Researcher: The target is an antibiotic biosynthesis monooxygenase family protein from Streptomyces: MPMDSQPVNAPDSSVTFINIFEIAAEHVDAFVTQWEQRAALLSTKPGFLDSQLHRARSSQSRFQLVNVSHWESQEAWEAATADTEFQERTRAAREAPQTPITSSPGLYDVAAEFSA

The starting binder is a nanobody, numbered sequentially along its chain: QVQLVETGGGLVQTGGSLRLSCKASGRTDGILGMGWFRQAPGKERDFVAKIRWSSGGTTYADSVKGRFTISRDNASNMVYLLMNNLKPEDTAVYYCAARNLVTEDGSFWLLVDYWGQGTQVTVSS

Predicted complex (target, then binder):
């Protein structure tokens, strides 16, 4: 069945989840409020590390919002997003009339890093 | 829709080797990982190996570590399972699987799992 139903829970490396949003600047405040409520649920799940929603400094940016979150493993992120309550809230938000939004979610590994 | 097609199964003697291949086609731009599972007659489907699509990170079932190697070719959407030192207990139908991130308009997304039809591997004594 699904890959996350496998009998062996081998360790995986941490992952970064990034979701990039195209949304008109006048709708950003309402979106942030809705997003905070869904994010609070995910923050309680095993393997959650942190999450930030970044707001563009310019209203002219094509991408007005970027979520960056960190998880102990891809398996943890998959399990958290499969949560029944999270799925129900996400479907309800999808079915409600809402401002046109395009989102581009994905999972990432660190390819290079530097620090001060 | 993602379609997965396995090839490379067959009959081999104990101690032999086989290489399974799986090609993913269709909407493959969201693949997060691919893997192999196997099902022996009368048993449940068991995890064999998986590979994270972007980094190439691998995970193996204990029963196959050191004998099997999973690899991928992102450009061709292929995943491979090289099986060395085969044993009769490796006899099973081997299934390719893929997990995709499928996006919807708005803030909604889904994780969707796809499965191939399977390829028979038979290891004789």
């Amino acid at each position: 069945m699904p890959m996350d139903s496998q009998p062996v829970n081998a360790p995986d490396s941490s992952v970064t989840f990034i979701n990039i949003f195209e949304i008109a600047a006048e709708h950003v405040d309402a979106f942030v409020t809705q997003w905070e409520q869904r994010a609070a649920l995910l923050s309680t799940k095993p393997g959650f590390l942190d999450s930030q929603l970044h707001r563009a400094r310019s209203s002219q940016s094509r991408f007005q919002l970027v979520n960056v979150s960190h998880w102990e493993s891809q398996e943890a992120w998959e399990a958290a997003t499969a949560d029944t309550e999270f799925q129900e809230r996400t479907r309800a938000a999808r079915e409600a009339p809402q401002t046109p939004i395009t989102s581009s979610p994905g999972l990432y590994d660190v390819a290079a890093e530097f620090s001060a | 829709q993602v379609q997965l097609v396995e090839t490379g199964g067959g009959l081999v003697q104990t101690g032999g080797s086989l290489r399974l291949s799986c090609k993913a086609s269709g909407r493959t731009d969201g693949i997060l990982g691919m893997g192999w599972f196997r099902q022996a007659p009368g048993k449940e489907r068991d995890f064999v190996a998986k590979i994270r699509w972007s980094s190439g990170g691998t995970t193996y079932a204990d029963s196959v570590k050191g004998r099997f190697t999973i690899s991928r070719d992102n450009a061709s959407n292929m995943v491979y399972l090289l099986m060395n030192n085969l044993k009769p207990e490796d006899t099973a139908v081997y299934y390719c699987a893929a997990r995709n991130l499928v996006t919807e308009d708005g803030s909604f997304w889904l994780l969707v799992d796809y499965w191939g039809q399977g390829t028979q591997v038979t290891v004789s004594s």

Where does it sit?

Modeller: Its CDR3 lies across target helices and strands, with binder Phe108 against target Thr90, Arg91 and Arg94, and binder Trp109 against target Phe17, Trp77, Thr81 and Phe86. CDR2 reaches the target's acidic Asp12, Glu75 and Asp109. All structures and binding effects here are computed, not measured.

Researcher: What does Ser107Arg/Asp113Tyr, in CDR3, do to binding?

Modeller: Predicted binding suffers. Binder Ser107 normally touches target Phe31 and hydrogen-bonds to target Arg38, while binder Asp113 has no steady partner. The variant finds no reliable placement, so neither substitution can be singled out.

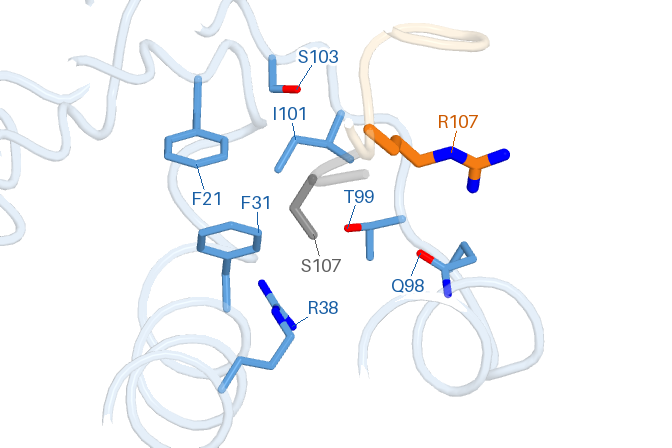
Ser107Arg near target Phe31 and Arg38, with the old side chain gray, the new one orange and target residues blue. Here and below, any dashes link polar atoms that lie close in one sampled model; the discussion ignores those that don't recur across predictions.

Researcher: Would Ala97Arg/Leu111Ala, also in CDR3, beat the starting design?

Modeller: Probably not; it is predicted to fall short, with no dependable pose. Alanine may be too short to replace Leu111's contact with target Trp77 and Glu78. Binder Ala97 has no steady contact, but a bulky arginine there could also disturb the loop.

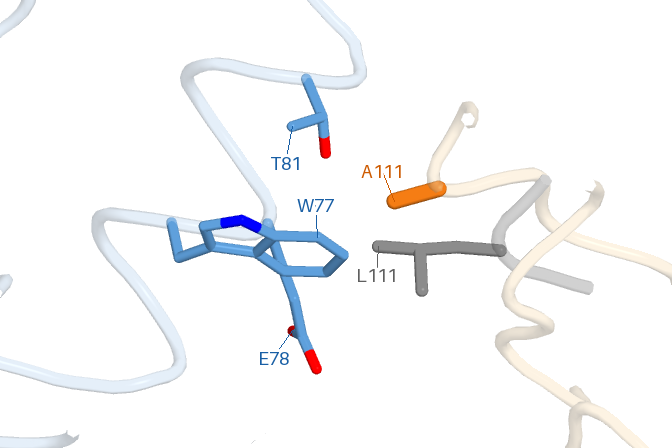
Leu111Ala beside target Trp77, Glu78 and Thr81.

Researcher: Does Gly35Gln/Ser55Asn/Phe108Tyr make the binder less effective?

Modeller: No, more effective in the prediction, and it becomes the current lead. In CDR1, Gln35 reaches target Met3, which glycine did not. In CDR2, Asn55 keeps the hydrogen bond to target Asp109 and adds packing. Tyr108 stays on target Thr90 but trades Arg91 and Arg94 for Arg38, Phe86, Arg89 and Ala93. Binder Trp109 gains a hydrogen bond to target Thr81, while binder Gly106 loses one to target Ile101. Any of the substitutions could contribute.

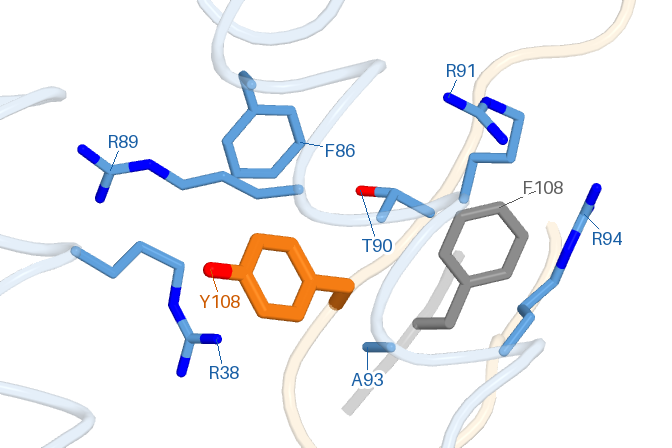
Phe108Tyr among target Arg38, Phe86, Thr90 and Arg94.

Researcher: Characterise the effect of Asp105Tyr/Trp109Ala/Leu110Gln in CDR3.

Modeller: Modelled binding suffers badly, and the placement becomes uncertain. In the current lead, binder Asp105 only grazes the target and Leu110 rests on target Thr90. Binder Trp109 fills a largely hydrophobic patch including target Phe17, Leu42, Trp77 and Phe86, so losing that ring is the likeliest cause.

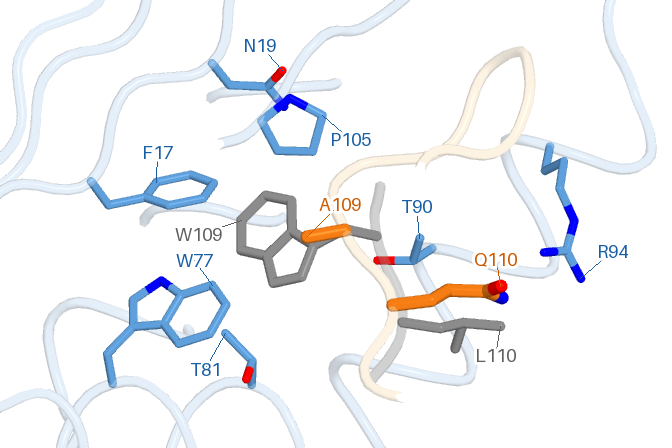
Trp109Ala/Leu110Gln near target Phe17, Trp77 and Thr90.

Researcher: If built, would Asn55Ser/Ser107Tyr/Tyr108Ile outdo the current lead?

Modeller: Probably not; weaker binding is expected. Binder residue 107 leaves target Phe21, Phe31 and Arg38 for Ala93 and Gln98, perhaps because tyrosine does not fit the original spot. Binder Ile108 loses the ring's broad packing and merely brushes target Ser103, while binder Ser55 hardly reaches target Asp109.

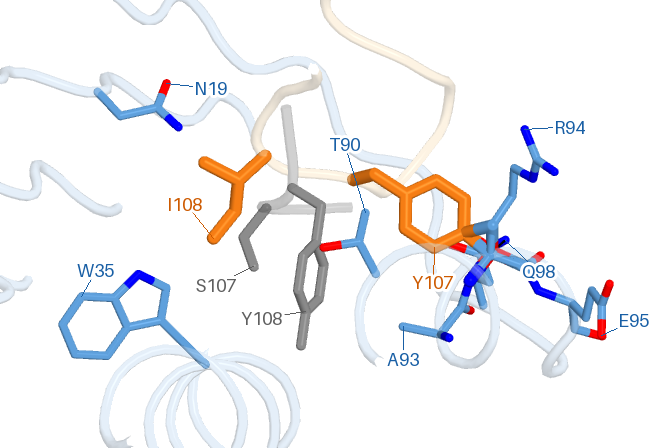
Ser107Tyr/Tyr108Ile near target Thr90, Ala93 and Gln98.

Researcher: Does Leu32Tyr/Thr59Ser/Arg99Gly weaken the binder?

Modeller: Yes, it is predicted to be far less effective, with no convincing pose. Glycine removes CDR3 Arg99's salt bridge to target Glu78, and tyrosine may crowd the spot where CDR1 Leu32 meets target Trp77 and Leu107. Thr59, in CDR2, has little contact to lose.

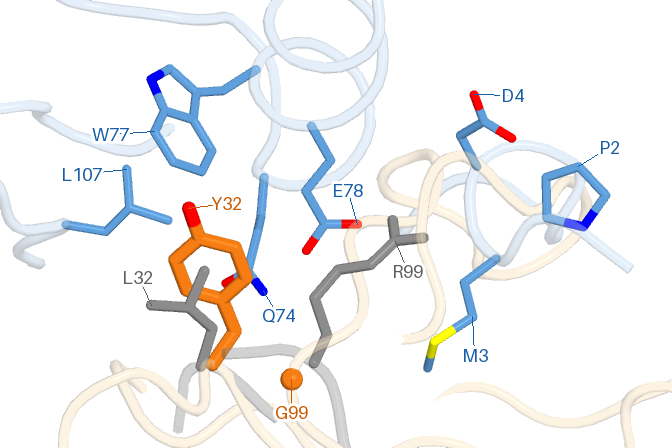
Leu32Tyr/Arg99Gly laid onto the earlier design's pose, near target Trp77, Glu78 and Leu107.

Researcher: How does Ala98Glu/Thr103Ile/Asp113Tyr, in CDR3, affect binding?

Modeller: Computed binding suffers. Binder Ile103 lies on target Pro105 as threonine does, but binder residues 98 and 113 lose touch with target Met3. The pose shifts, and binder Glu104 loses its salt bridge to target Arg94. The cost may lie in that rearrangement.

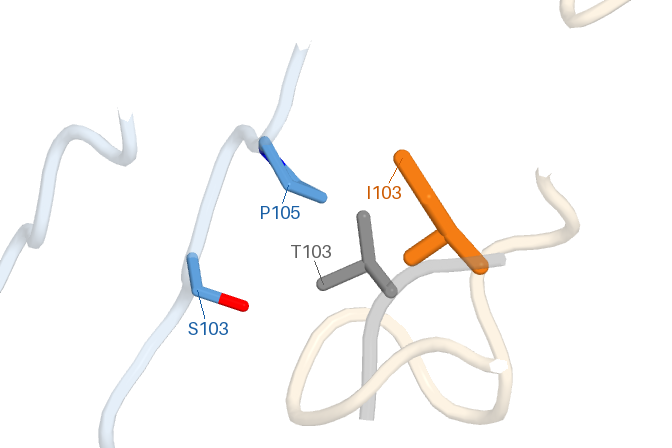
Thr103Ile beside target Ser103 and Pro105.

Researcher: Would Gly33Ser/Arg52Tyr/Asp105Gly beat the current lead?

Modeller: Most likely, yes, by the predictions, and it takes over as the current lead. In CDR2, residue 52 gives up a salt bridge to target Asp109. Tyrosine instead hydrogen-bonds to target Asp12 and Glu75 and packs against Asp12 and Gln74, so a ring with a hydroxyl seems to suit this polar patch. Binder Ser33 and Gly105 make no steady contact, though they could affect loop shape.

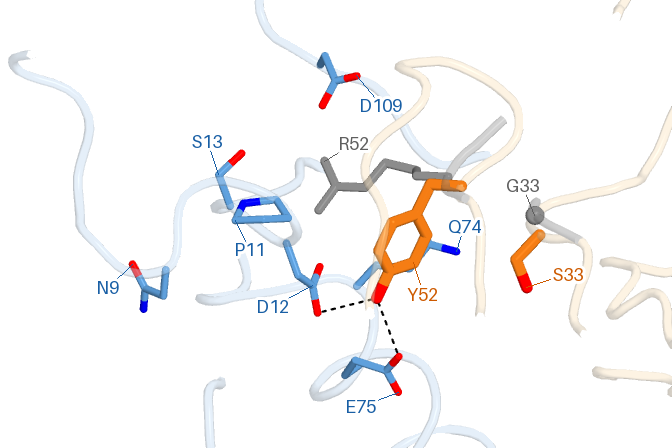
Arg52Tyr/Gly33Ser near target Asp12, Gln74, Glu75 and Asp109.

Researcher: Does Leu101Val/Ser107Arg/Tyr108Ile render the binder less effective?

Modeller: Yes, less effective as modelled. Binder Val101 keeps target Trp77 and Pro105. Binder Arg107 is accommodated, hydrogen-bonding to target Gln34, but leaves target Phe21. Binder Ile108 keeps target Thr90 and swaps Arg38 and Ala93 for Arg94. Isoleucine may be a poor stand-in for the ring, though the contacts do not settle it.

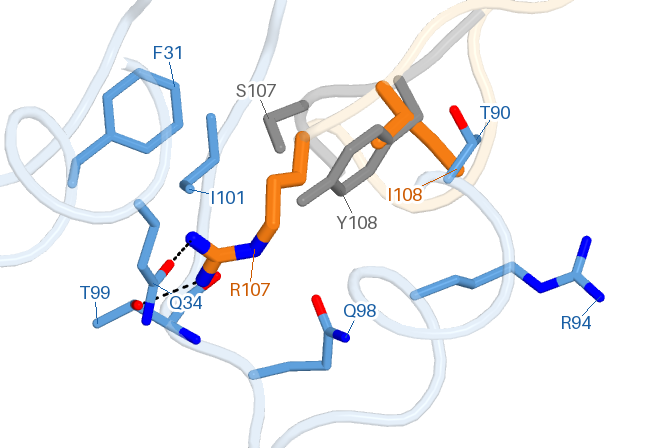
Ser107Arg/Tyr108Ile near target Phe31, Gln34, Thr90 and Arg94.

Researcher: Characterise the effect of Leu32Asp/Tyr52Arg/Tyr108Gly.

Modeller: Predicted binding falls sharply, and no trustworthy pose emerges. Aspartate brings charge to a hydrophobic contact with target Trp77 and Leu107, and glycine removes the ring lying on target Arg38, Thr90 and Ala93. Binder Tyr52 goes too, but earlier leads tolerate arginine there, so the other substitutions look more suspect.

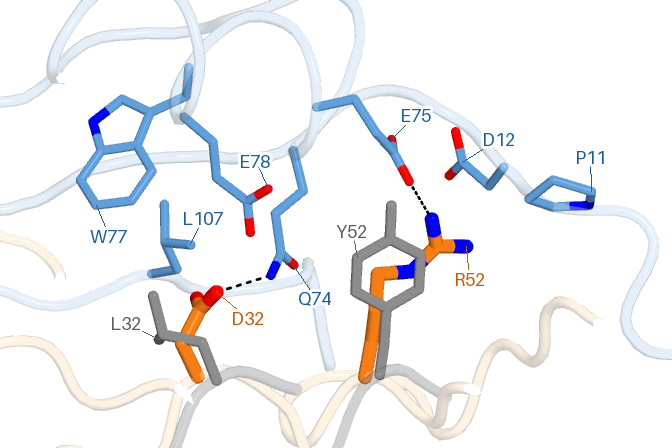
Tyr52Arg/Leu32Asp near target Asp12, Glu75, Trp77 and Leu107.

Researcher: Assuming Ser54Tyr/Arg99Val/Tyr108Lys were built, would it come out ahead?

Modeller: Probably not; it is expected to fall far short, and its placement is unresolved. Valine cannot form Arg99's salt bridge to target Glu78, and lysine replaces a ring with positive charge near target Arg38. Both plausibly hurt. Ser54, in CDR2, only skims target Asp109 in the current lead.

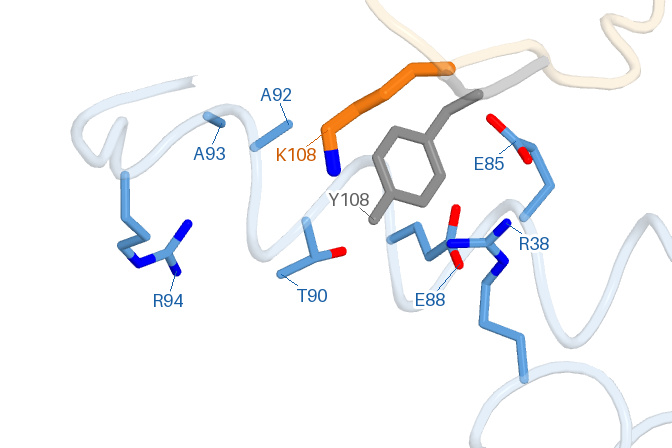
Tyr108Lys near target Arg38, Thr90 and Ala93.

Researcher: Does Ser107Ile/Trp109Tyr make the binder less effective?

Modeller: No, far more effective in the prediction, so this is now the current lead. Binder Ile107 keeps serine's contacts with target Phe21, Phe31 and Ile101 and adds Arg38, Thr90 and Ala93, suggesting that a branched hydrophobic side chain fills this pocket better. Binder Tyr109 leaves target Trp77 but retains Phe17, Thr81, Phe86 and Pro105. The pose shifts, with binder Tyr108 and the backbone of Tyr109 hydrogen-bonding to target Gln87. Binder Glu104 exchanges its salt bridge to target Arg94 for a backbone hydrogen bond. The credit belongs to the pair.

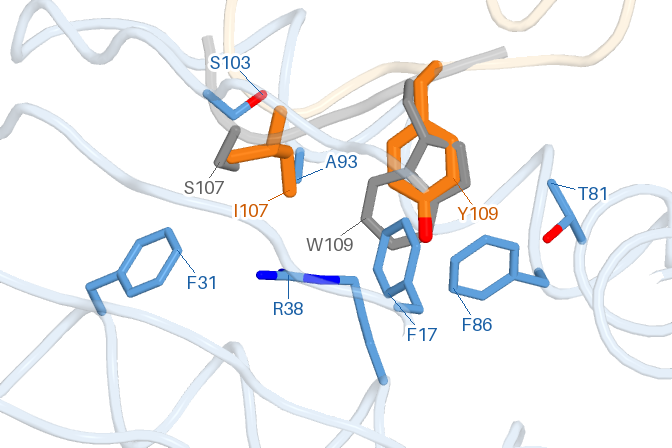
Trp109Tyr/Ser107Ile among target Phe17, Phe31, Arg38 and Phe86.

Researcher: What is the effect of Asn55Arg/Leu101Val?

Modeller: Modelled binding suffers greatly. Binder Arg55 gains a salt bridge to target Asp109, but binder Ser54 loses its hydrogen bond there. The shorter Val101 keeps target Trp77 and loses Pro105, and binder Tyr52 stops packing against target Glu75. Other contacts are gained, so these losses only partly explain such a large drop.

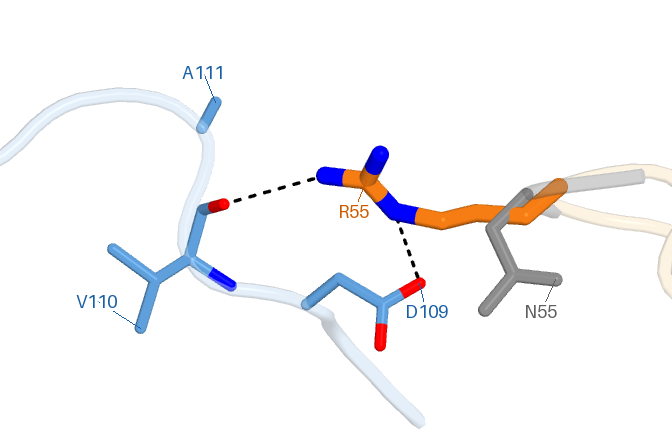
Asn55Arg beside target Asp109, Val110 and Ala111.

Researcher: Would Arg99Glu/Thr103Ile/Tyr109Arg beat the current lead?

Modeller: Probably not; it is predicted to fall far behind, without a credible pose. Binder Glu99 would face the like charge of target Glu78, and binder Arg109 would bring charge to the patch around target Phe17 and Phe86. Thr103Ile seems less suspect, since it keeps target Pro105 in an earlier variant.

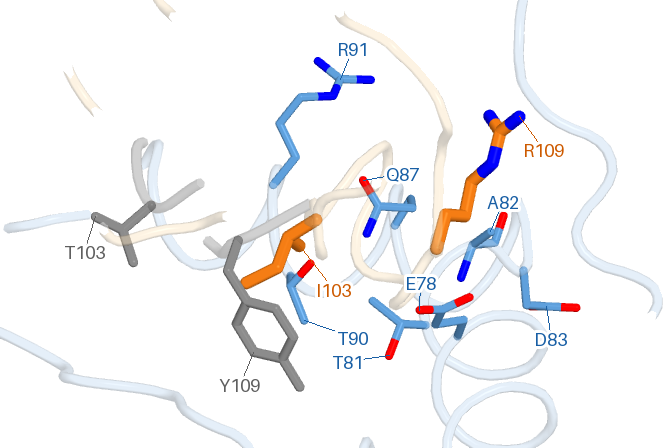
Tyr109Arg/Thr103Ile laid onto the earlier design's pose, near target Thr81, Gln87 and Thr90.

Researcher: Does Ser54Gly/Glu104Lys render the binder less effective?

Modeller: No; about equally effective in the prediction, and the current lead stays. Binder Lys104 keeps the hydrogen bond to target Arg94, which uses the binder's backbone and so presumably tolerates the charge reversal. Binder Gly54 loses its bond to target Asp109, and the binder's contacts with target Leu107 and, through Tyr108, Gln87 lapse at little apparent cost.

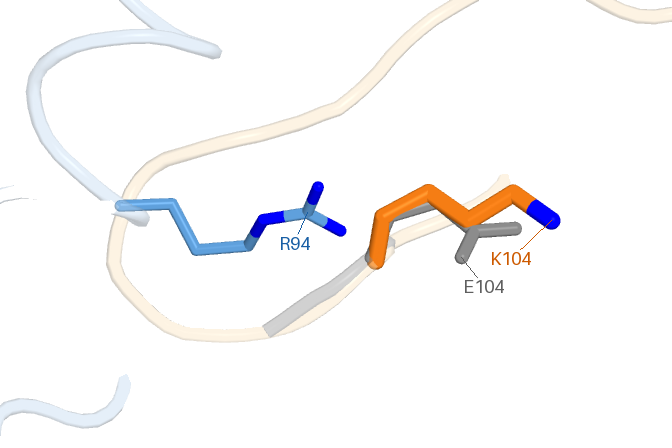
Glu104Lys beside target Arg94.

Researcher: Which design is best overall?

Modeller: The one combining Gly35Gln/Ser55Asn/Phe108Tyr, Gly33Ser/Arg52Tyr/Asp105Gly and Ser107Ile/Trp109Tyr. It has a confidently modelled interface and is predicted to bind far better than the start: QVQLVETGGGLVQTGGSLRLSCKASGRTDGILSMQWFRQAPGKERDFVAKIYWSNGGTTYADSVKGRFTISRDNASNMVYLLMNNLKPEDTAVYYCAARNLVTEGGIYYLLVDYWGQGTQVTVSS

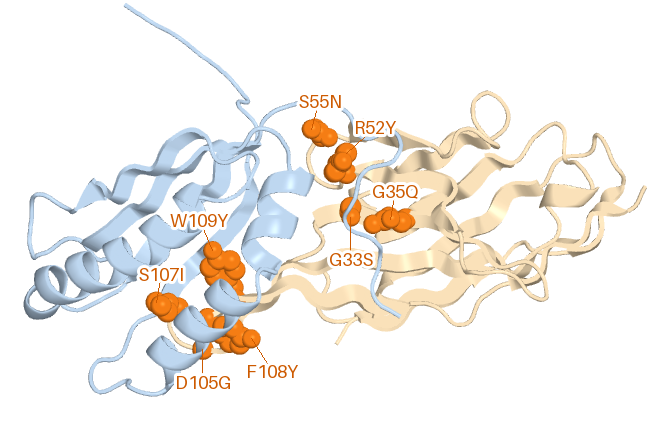
The whole final complex, with the target pale blue, the binder pale orange and side chains that differ from the start as orange spheres.

Researcher: What does this target want from a binder?

Modeller: The predictions favor a hydrophobic and aromatic CDR3 centre: isoleucine at binder 107 against target Phe21 and Phe31, a ring at 108 along the helix bearing target Thr90, and tyrosine at 109 against target Phe17 and Phe86. Around it, they favor leucines at binder 32, 101 and 111 against target Trp77, arginine at 99 for target Glu78, tyrosine at 52 near target Glu75, and glutamine at 35 for target Met3. Binder 54 and 104 appear tolerant.

Because substitutions come in groups, each preference is an inference. The predictions disfavor small or charged residues at binder 108 and 109, arginine or tyrosine at 107, replacing Arg99, and shortening or charging those leucines.